The target is the SPOC domain of mouse RNA-binding protein 15.

Target sequence: VAASSPKLCLAWQGMLLLKNSNFPSNMHLLQGDLQVASSLLVEGSTGGKVAQLKITQRLRLDQPKLDEVTRRIKVAGPNGYAILLAVPGSSDSRSSSSSATSDTAASTQRPLRNLVSYLKQKQAAGVISLPVGGNKDKENTGVLHAFPPCEFSQQFLDSPAKALAKSEEDYLVMIIVRAK

Starting minibinder: NNSNYNGYYKIKAVLKDPDGTPLVDAEIEASNLREMLEKLEELDDYVYYKAEKASPKIRKLLEKFSEKISDQIDEVIEKIKELEEKGGGEEEN

Backbone model:
Amino acid sequence: VAASSPKLCLAWQGMLLLKNSNFPSNMHLLQGDLQVASSLLVEGSTGGKVAQLKITQRLRLDQPKLDEVTRRIKVAGPNGYAILLAVPGSSDSRSSSSSATSDTAASTQRPLRNLVSYLKQKQAAGVISLPVGGNKDKENTGVLHAFPPCEFSQQFLDSPAKALAKSEEDYLVMIIVRAK
Amino acid sequence: NNSNYNGYYKIKAVLKDPDGTPLVDAEIEASNLREMLEKLEELDDYVYYKAEKASPKIRKLLEKFSEKISDQIDEVIEKIKELEEKGGGEEEN
């Protein structure tokens, strides 16, 4: 029997944005296809790496909406979705190397727990259309839902993920589903 | 007589595509802030599903519209908190 030492693959790091705040974050693969994440977490016009993901919509966390997300995962199949664990990132010592990243740019840096608290208060998931900036053709598009800790999102945490998600105030579960 | 915070609330939400076809055309009326909040959240749900089915150009318009709705929702929530703190403060539990 081969013993595995499960480590979560780092799928993305950068800044989550909401309004005028940015939240350094690292996202690790929990489930699904890493290629869904790597192909969609890009700037749409260039295909290049994206350093910032902006939440532009919210989705209330009622049961019909959760059921719809579940159905989309099933319909997408094993190669059509990815579920990632977002945790606080040291992101970039340059961007966070000073308090200057806090005030002088277009946005203020804040810890991820503030975004988690906001989404919990709203009882909502954040929504990000992918790829960033849109895509000229429709073939490679999808939607990322950023869930705060809740019964629905906690079903996806295994033991290595729980070790990274030490506090229920300090993680998001990102569900990326490729559009058809 | 007019109530100081139960007045008539009315928001007209209109968004058209470049051809002039309505994408969102809703009139929200409410007799109090909590009713307004619920109707704004229902509108936000509608815009969310519409954006998912839209072409990339139309989706961008709907996403910008959704940000405005979200700002209105946040503003209404803040007003509700202010009124409940002042009104509820007199009661003191």

All structures and effects here are computed, not measured, and rest on how a model rates the predicted interface.

## Round 1: E52Q

Binder E52, on helix 1, forms a salt bridge with target R72. The swap E52Q is predicted to stabilize the complex, and the variant becomes the parent sequence. Q52 hydrogen-bonds to the same arginine, suggesting that this contact does not need a negative charge.

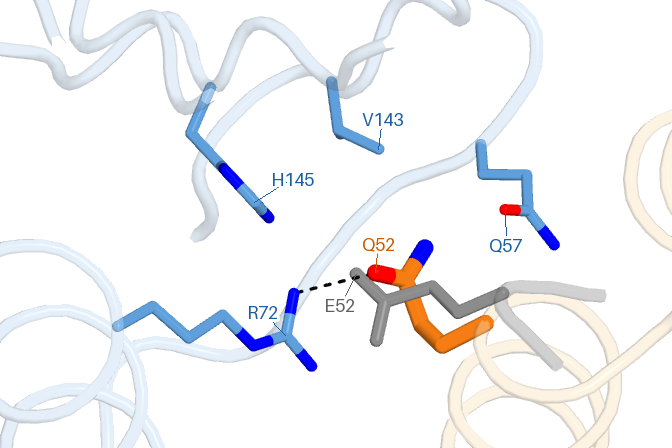
E52Q near target R72 and V143, with the old side chain gray, the new one orange and target residues blue. These views use one predicted model apiece and draw its polar contacts as dashes; the text counts only contacts that most of the models share.

## Round 2: E42D and E67Y

Binder E42 grazes target R60, while E67, on helix 2, pairs with target K54 and rests against T56. Together, E42D and E67Y leave predicted stability about the same, so the parent sequence stays. D42 forms a salt bridge with target R60, and Y67 lies against target K54 and T56, hydrogen-bonding to the I55 backbone. These gains may simply offset the lost charge pair.

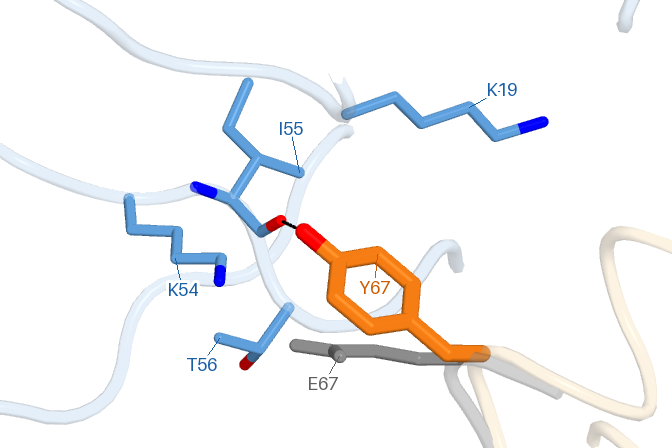
E67Y beside target K54, I55 and T56.

## Round 3: Y48W and P56N

Binder Y48 sits against target L59 and V127 and hydrogen-bonds to H145, while binder P56 touches target K138. Y48W with P56N is predicted to destabilize the complex greatly, and both are dropped. The binder can no longer be placed reliably. Tryptophan may be too bulky for the tyrosine's site, though the two swaps are not separated.

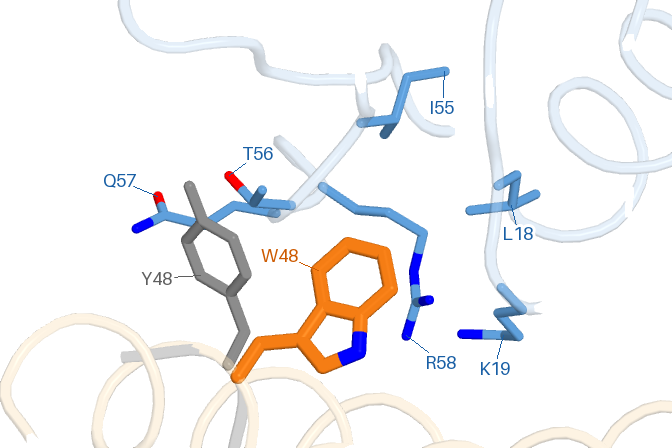
Y48W near target T56, Q57 and R58, with the old binder laid onto the new pose.

## Round 4: E38Y and D44Y

Binder E38 has no steady partner in the parent sequence, and D44 only brushes target R58. Swapping both for tyrosine is predicted to stabilize the complex, and both are kept. Y38 makes no lasting contact, but Y44 lies along target R58 and hydrogen-bonds to its backbone. That is a plausible source of the gain, although neither swap is tested alone.

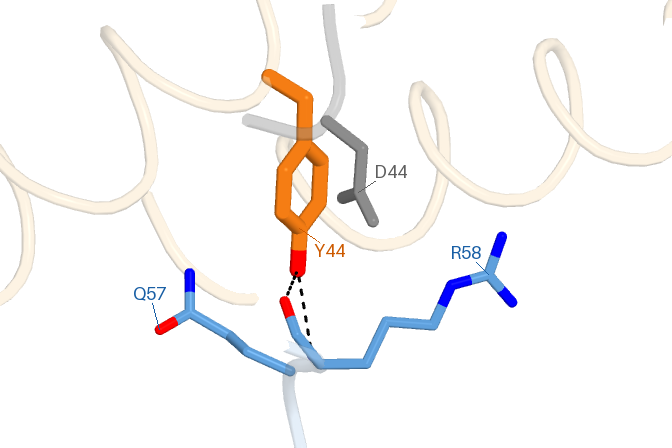
D44Y beside target Q57 and R58.

## Round 5: E41S and D45Q

E41S and D45Q neutralize two binder acids that form salt bridges with target R60, with D45 also reaching target K65. A large destabilization of the complex is predicted, and the parent sequence stands. No dependable binding arrangement emerges. Removing both acids at once probably leaves this basic patch without a counter-charge.

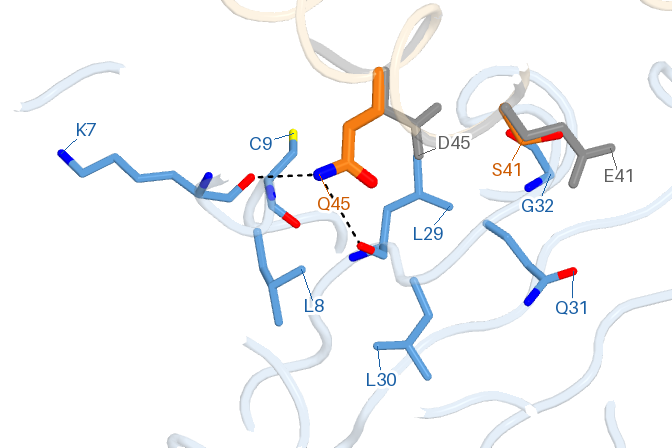
D45Q and E41S with target K7, L8 and L30, the old binder laid onto the new pose.

## Round 6: P56N and S70Q

Binder P56 rests on the target loop at G134 and N135, and binder S70 hardly reaches target R58. The combination of P56N and S70Q is predicted to destabilize the complex and is discarded. Q70 gains packing and a backbone hydrogen bond at target R58, but N56 only skims the loop. Losing proline's fit or rigidity may outweigh the new bond.

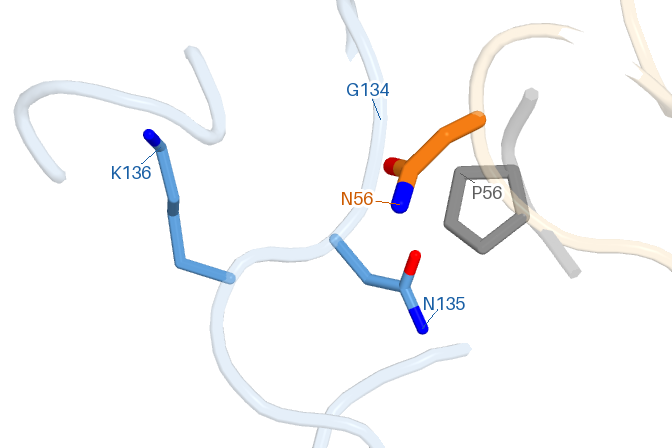
P56N beside target G134, N135 and K136.

## Round 7: Y44R, E67M and I77E

Of these three binder residues, only Y44 now has a steady partner, target R58. Y44R, E67M and I77E together are predicted to destabilize the complex severely, and none is kept. The binder's placement is too uncertain for contacts to show which swap is responsible.

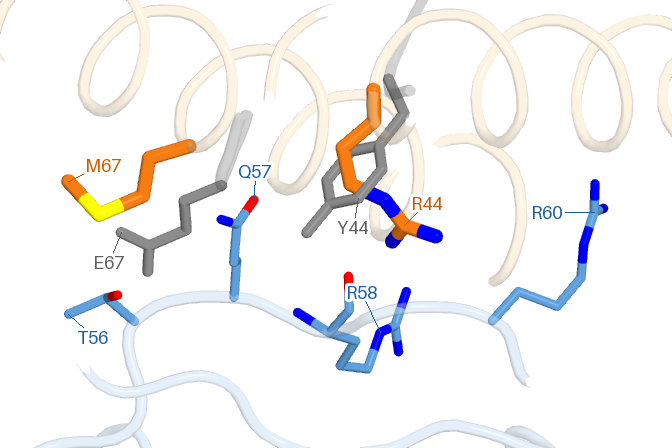
Y44R and E67M near target T56, Q57, R58 and R60.

## Round 8: S66Y

Binder S66 hydrogen-bonds to target Q57. On its own, S66Y is predicted to destabilize the complex greatly, so serine stays. The model finds no convincing way to dock the variant. An aromatic ring probably cannot fit where the small serine approaches the target strand.

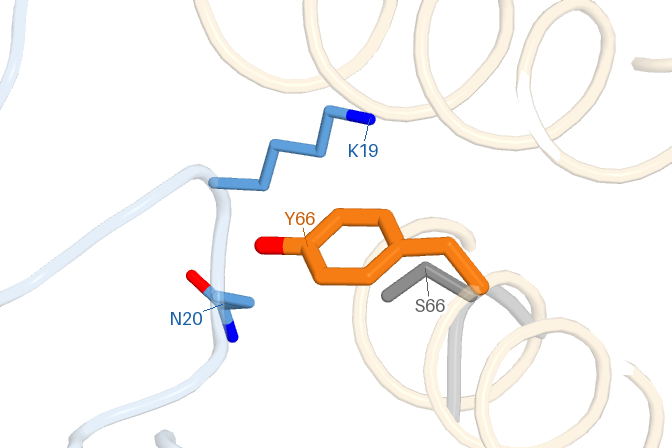
S66Y near target K19 and N20, with the old binder laid onto the new pose.

## Round 9: Y44R and E67M

Y44R and E67M return without I77E, replacing the tyrosine that lies on target R58 and an unpaired glutamate. Again the prediction is a strongly destabilized complex, and the parent sequence is retained. R44 keeps the backbone hydrogen bond, and M67 meets target Q57 and R58. However, the binder shifts, and its D45 loses the salt bridges to target R60 and K65, which may account for the cost.

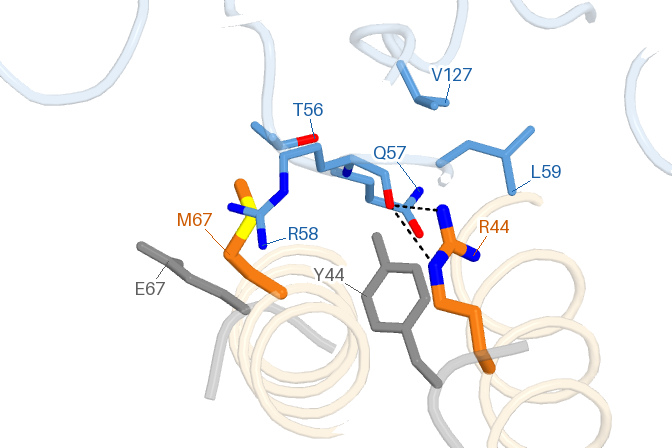
Y44R and E67M near target T56, Q57, R58 and L59.

## Round 10: Y44R

Here Y44R is the only swap, removing the ring that contacts target R58. It is predicted to destabilize the complex sharply and is not carried forward. R44 sits close to the like-charged target R58, and binder D45 loses its bridge to target R60. In this parent sequence, exchanging packing for repulsion seems costly, and it could explain the losses in rounds 7 and 9.

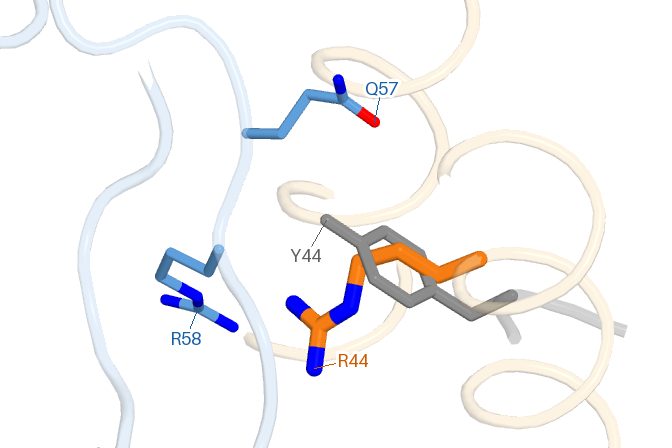
Y44R beside target Q57 and R58.

## Round 11: Y48E

Binder Y48 contacts target Q57, L59 and V127 and hydrogen-bonds to H145. With Y48E, the complex is predicted to be heavily destabilized, so tyrosine remains. No reliable interface is modelled. A carboxylate is probably a poor substitute for a ring that covers nonpolar side chains.

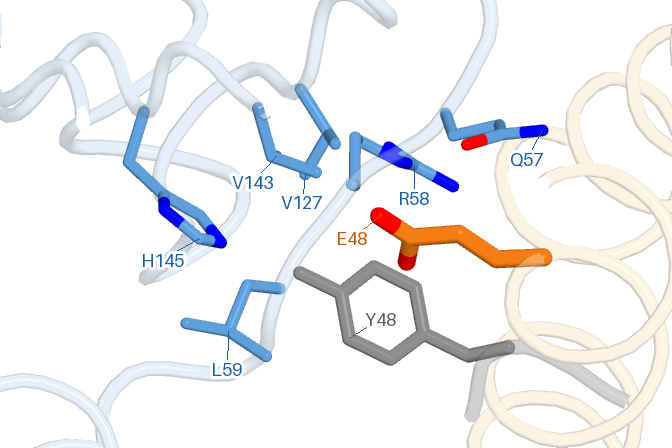
Y48E with target L59, V127, V143 and H145.

## Round 12: Y44Q, Q52M and E67M

Binder Y44 engages target R58, Q52 touches target R72 and V143, and binder E67 lacks a steady partner. Y44Q, Q52M and E67M are jointly predicted to stabilize the complex, and all enter the parent sequence. Q44 scarcely reaches target R58, but M52 lies against target R72, and M67 spreads over target K19, T56 and Q57. Flexible methionines may suit the nonpolar portions of these polar side chains, though no single swap can take the credit.

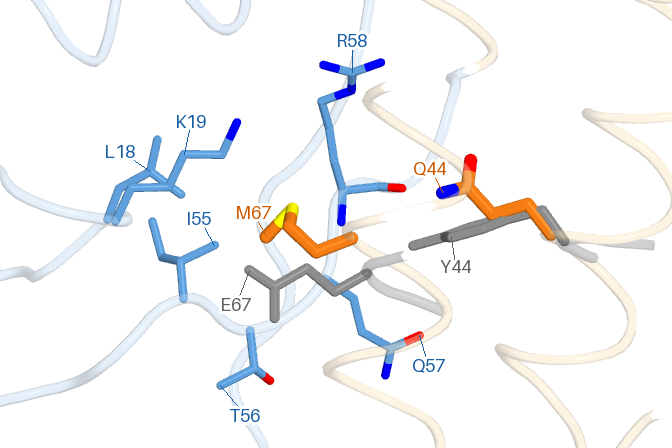
E67M and Y44Q near target K19, T56, Q57 and R58.

## Round 13: Y48H, R59H and M67H

Histidine replaces three binder residues: Y48 (on target L59, V127 and H145), R59 (on target S129) and M67 (on target K19, T56 and Q57). These swaps are predicted to destabilize the complex greatly and are set aside. The binder's position becomes uncertain. A compact, polar ring may cover these surfaces poorly, and the result is consistent with the earlier losses on replacing Y48.

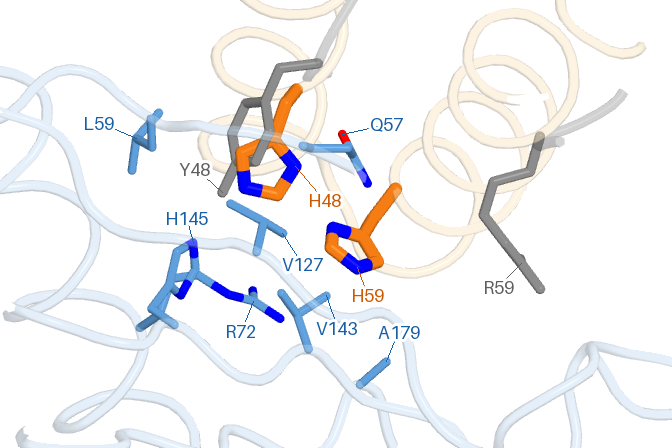
Y48H and R59H with target L59, V127 and H145.

## Round 14: E41R and Q44R

Binder E41 leans on target R60 and forms a salt bridge with it, while Q44 grazes target R58. E41R with Q44R is predicted to stabilize the complex, and both are kept. R41 still lies against target R60, and R44 sits near target R58, each beside a like charge. Binder S66 regains its hydrogen bond to target Q57, while binder D45 loses its bridge to target R60. These contacts do not readily explain the gain. The contrast with round 10 suggests that the effect of R44 depends on the surrounding sequence and on the residue it replaces.

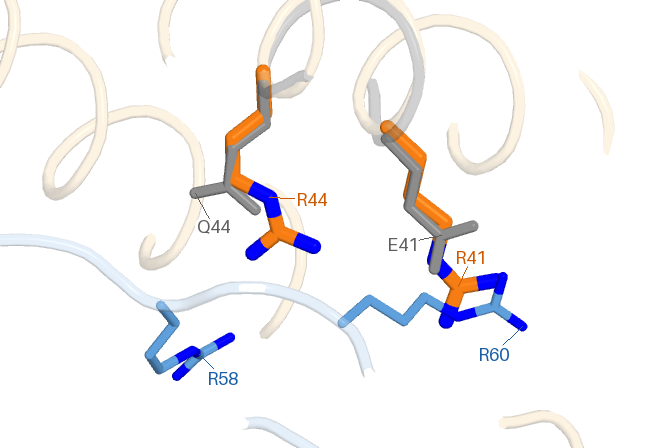
E41R and Q44R beside target R58 and R60.

## What the predictions favor

The best design is that of round 14. It differs from the start by E38Y, E41R, D44R, E52M and E67M, and is predicted to form a far more stable complex, with a confidently modelled interface.

Final sequence: NNSNYNGYYKIKAVLKDPDGTPLVDAEIEASNLREMLYKLRELRDYVYYKAMKASPKIRKLLEKFSMKISDQIDEVIEKIKELEEKGGGEEEN

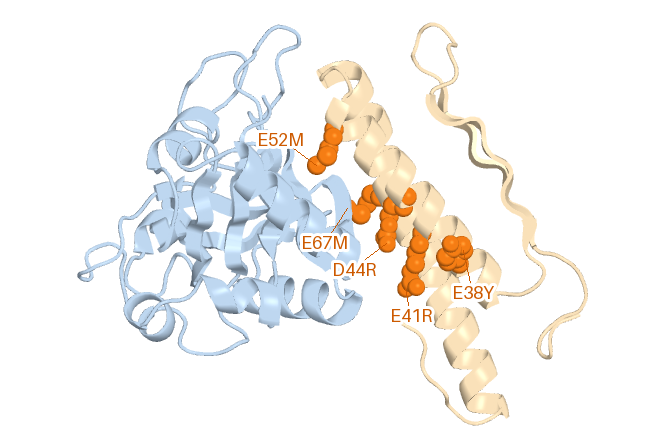
The final complex, with the target pale blue, the binder pale orange and side chains that differ from the start as orange spheres.

On binder helix 1, the predictions favor tyrosine at 48, covering target L59 and V127 and hydrogen-bonding to H145. They also favor a neutral side chain at 52, glutamine or methionine, against target R72. An acid at 45 facing target K65 appears useful, although it is never changed alone.

On helix 2, they favor a small polar residue at 66 beside target Q57. Combined swaps lend weaker support to proline at 56, against the target loop around G134, and methionine at 67, across target K19, T56 and Q57. Three untested binder acids complete this face: E63 hydrogen-bonds to target T56 and S129, D71 pairs with target K19, and D74 with target R58 and K122.

The changes to avoid are replacing Y48, putting a bulky ring at 66, and neutralizing 41 and 45 together. Although the target surface is rich in basic residues, charge matching alone is an unreliable guide. Arginine at binder position 44 is strongly disfavored in one background yet present alongside R41 in the best design, so it should be judged together with its neighbors.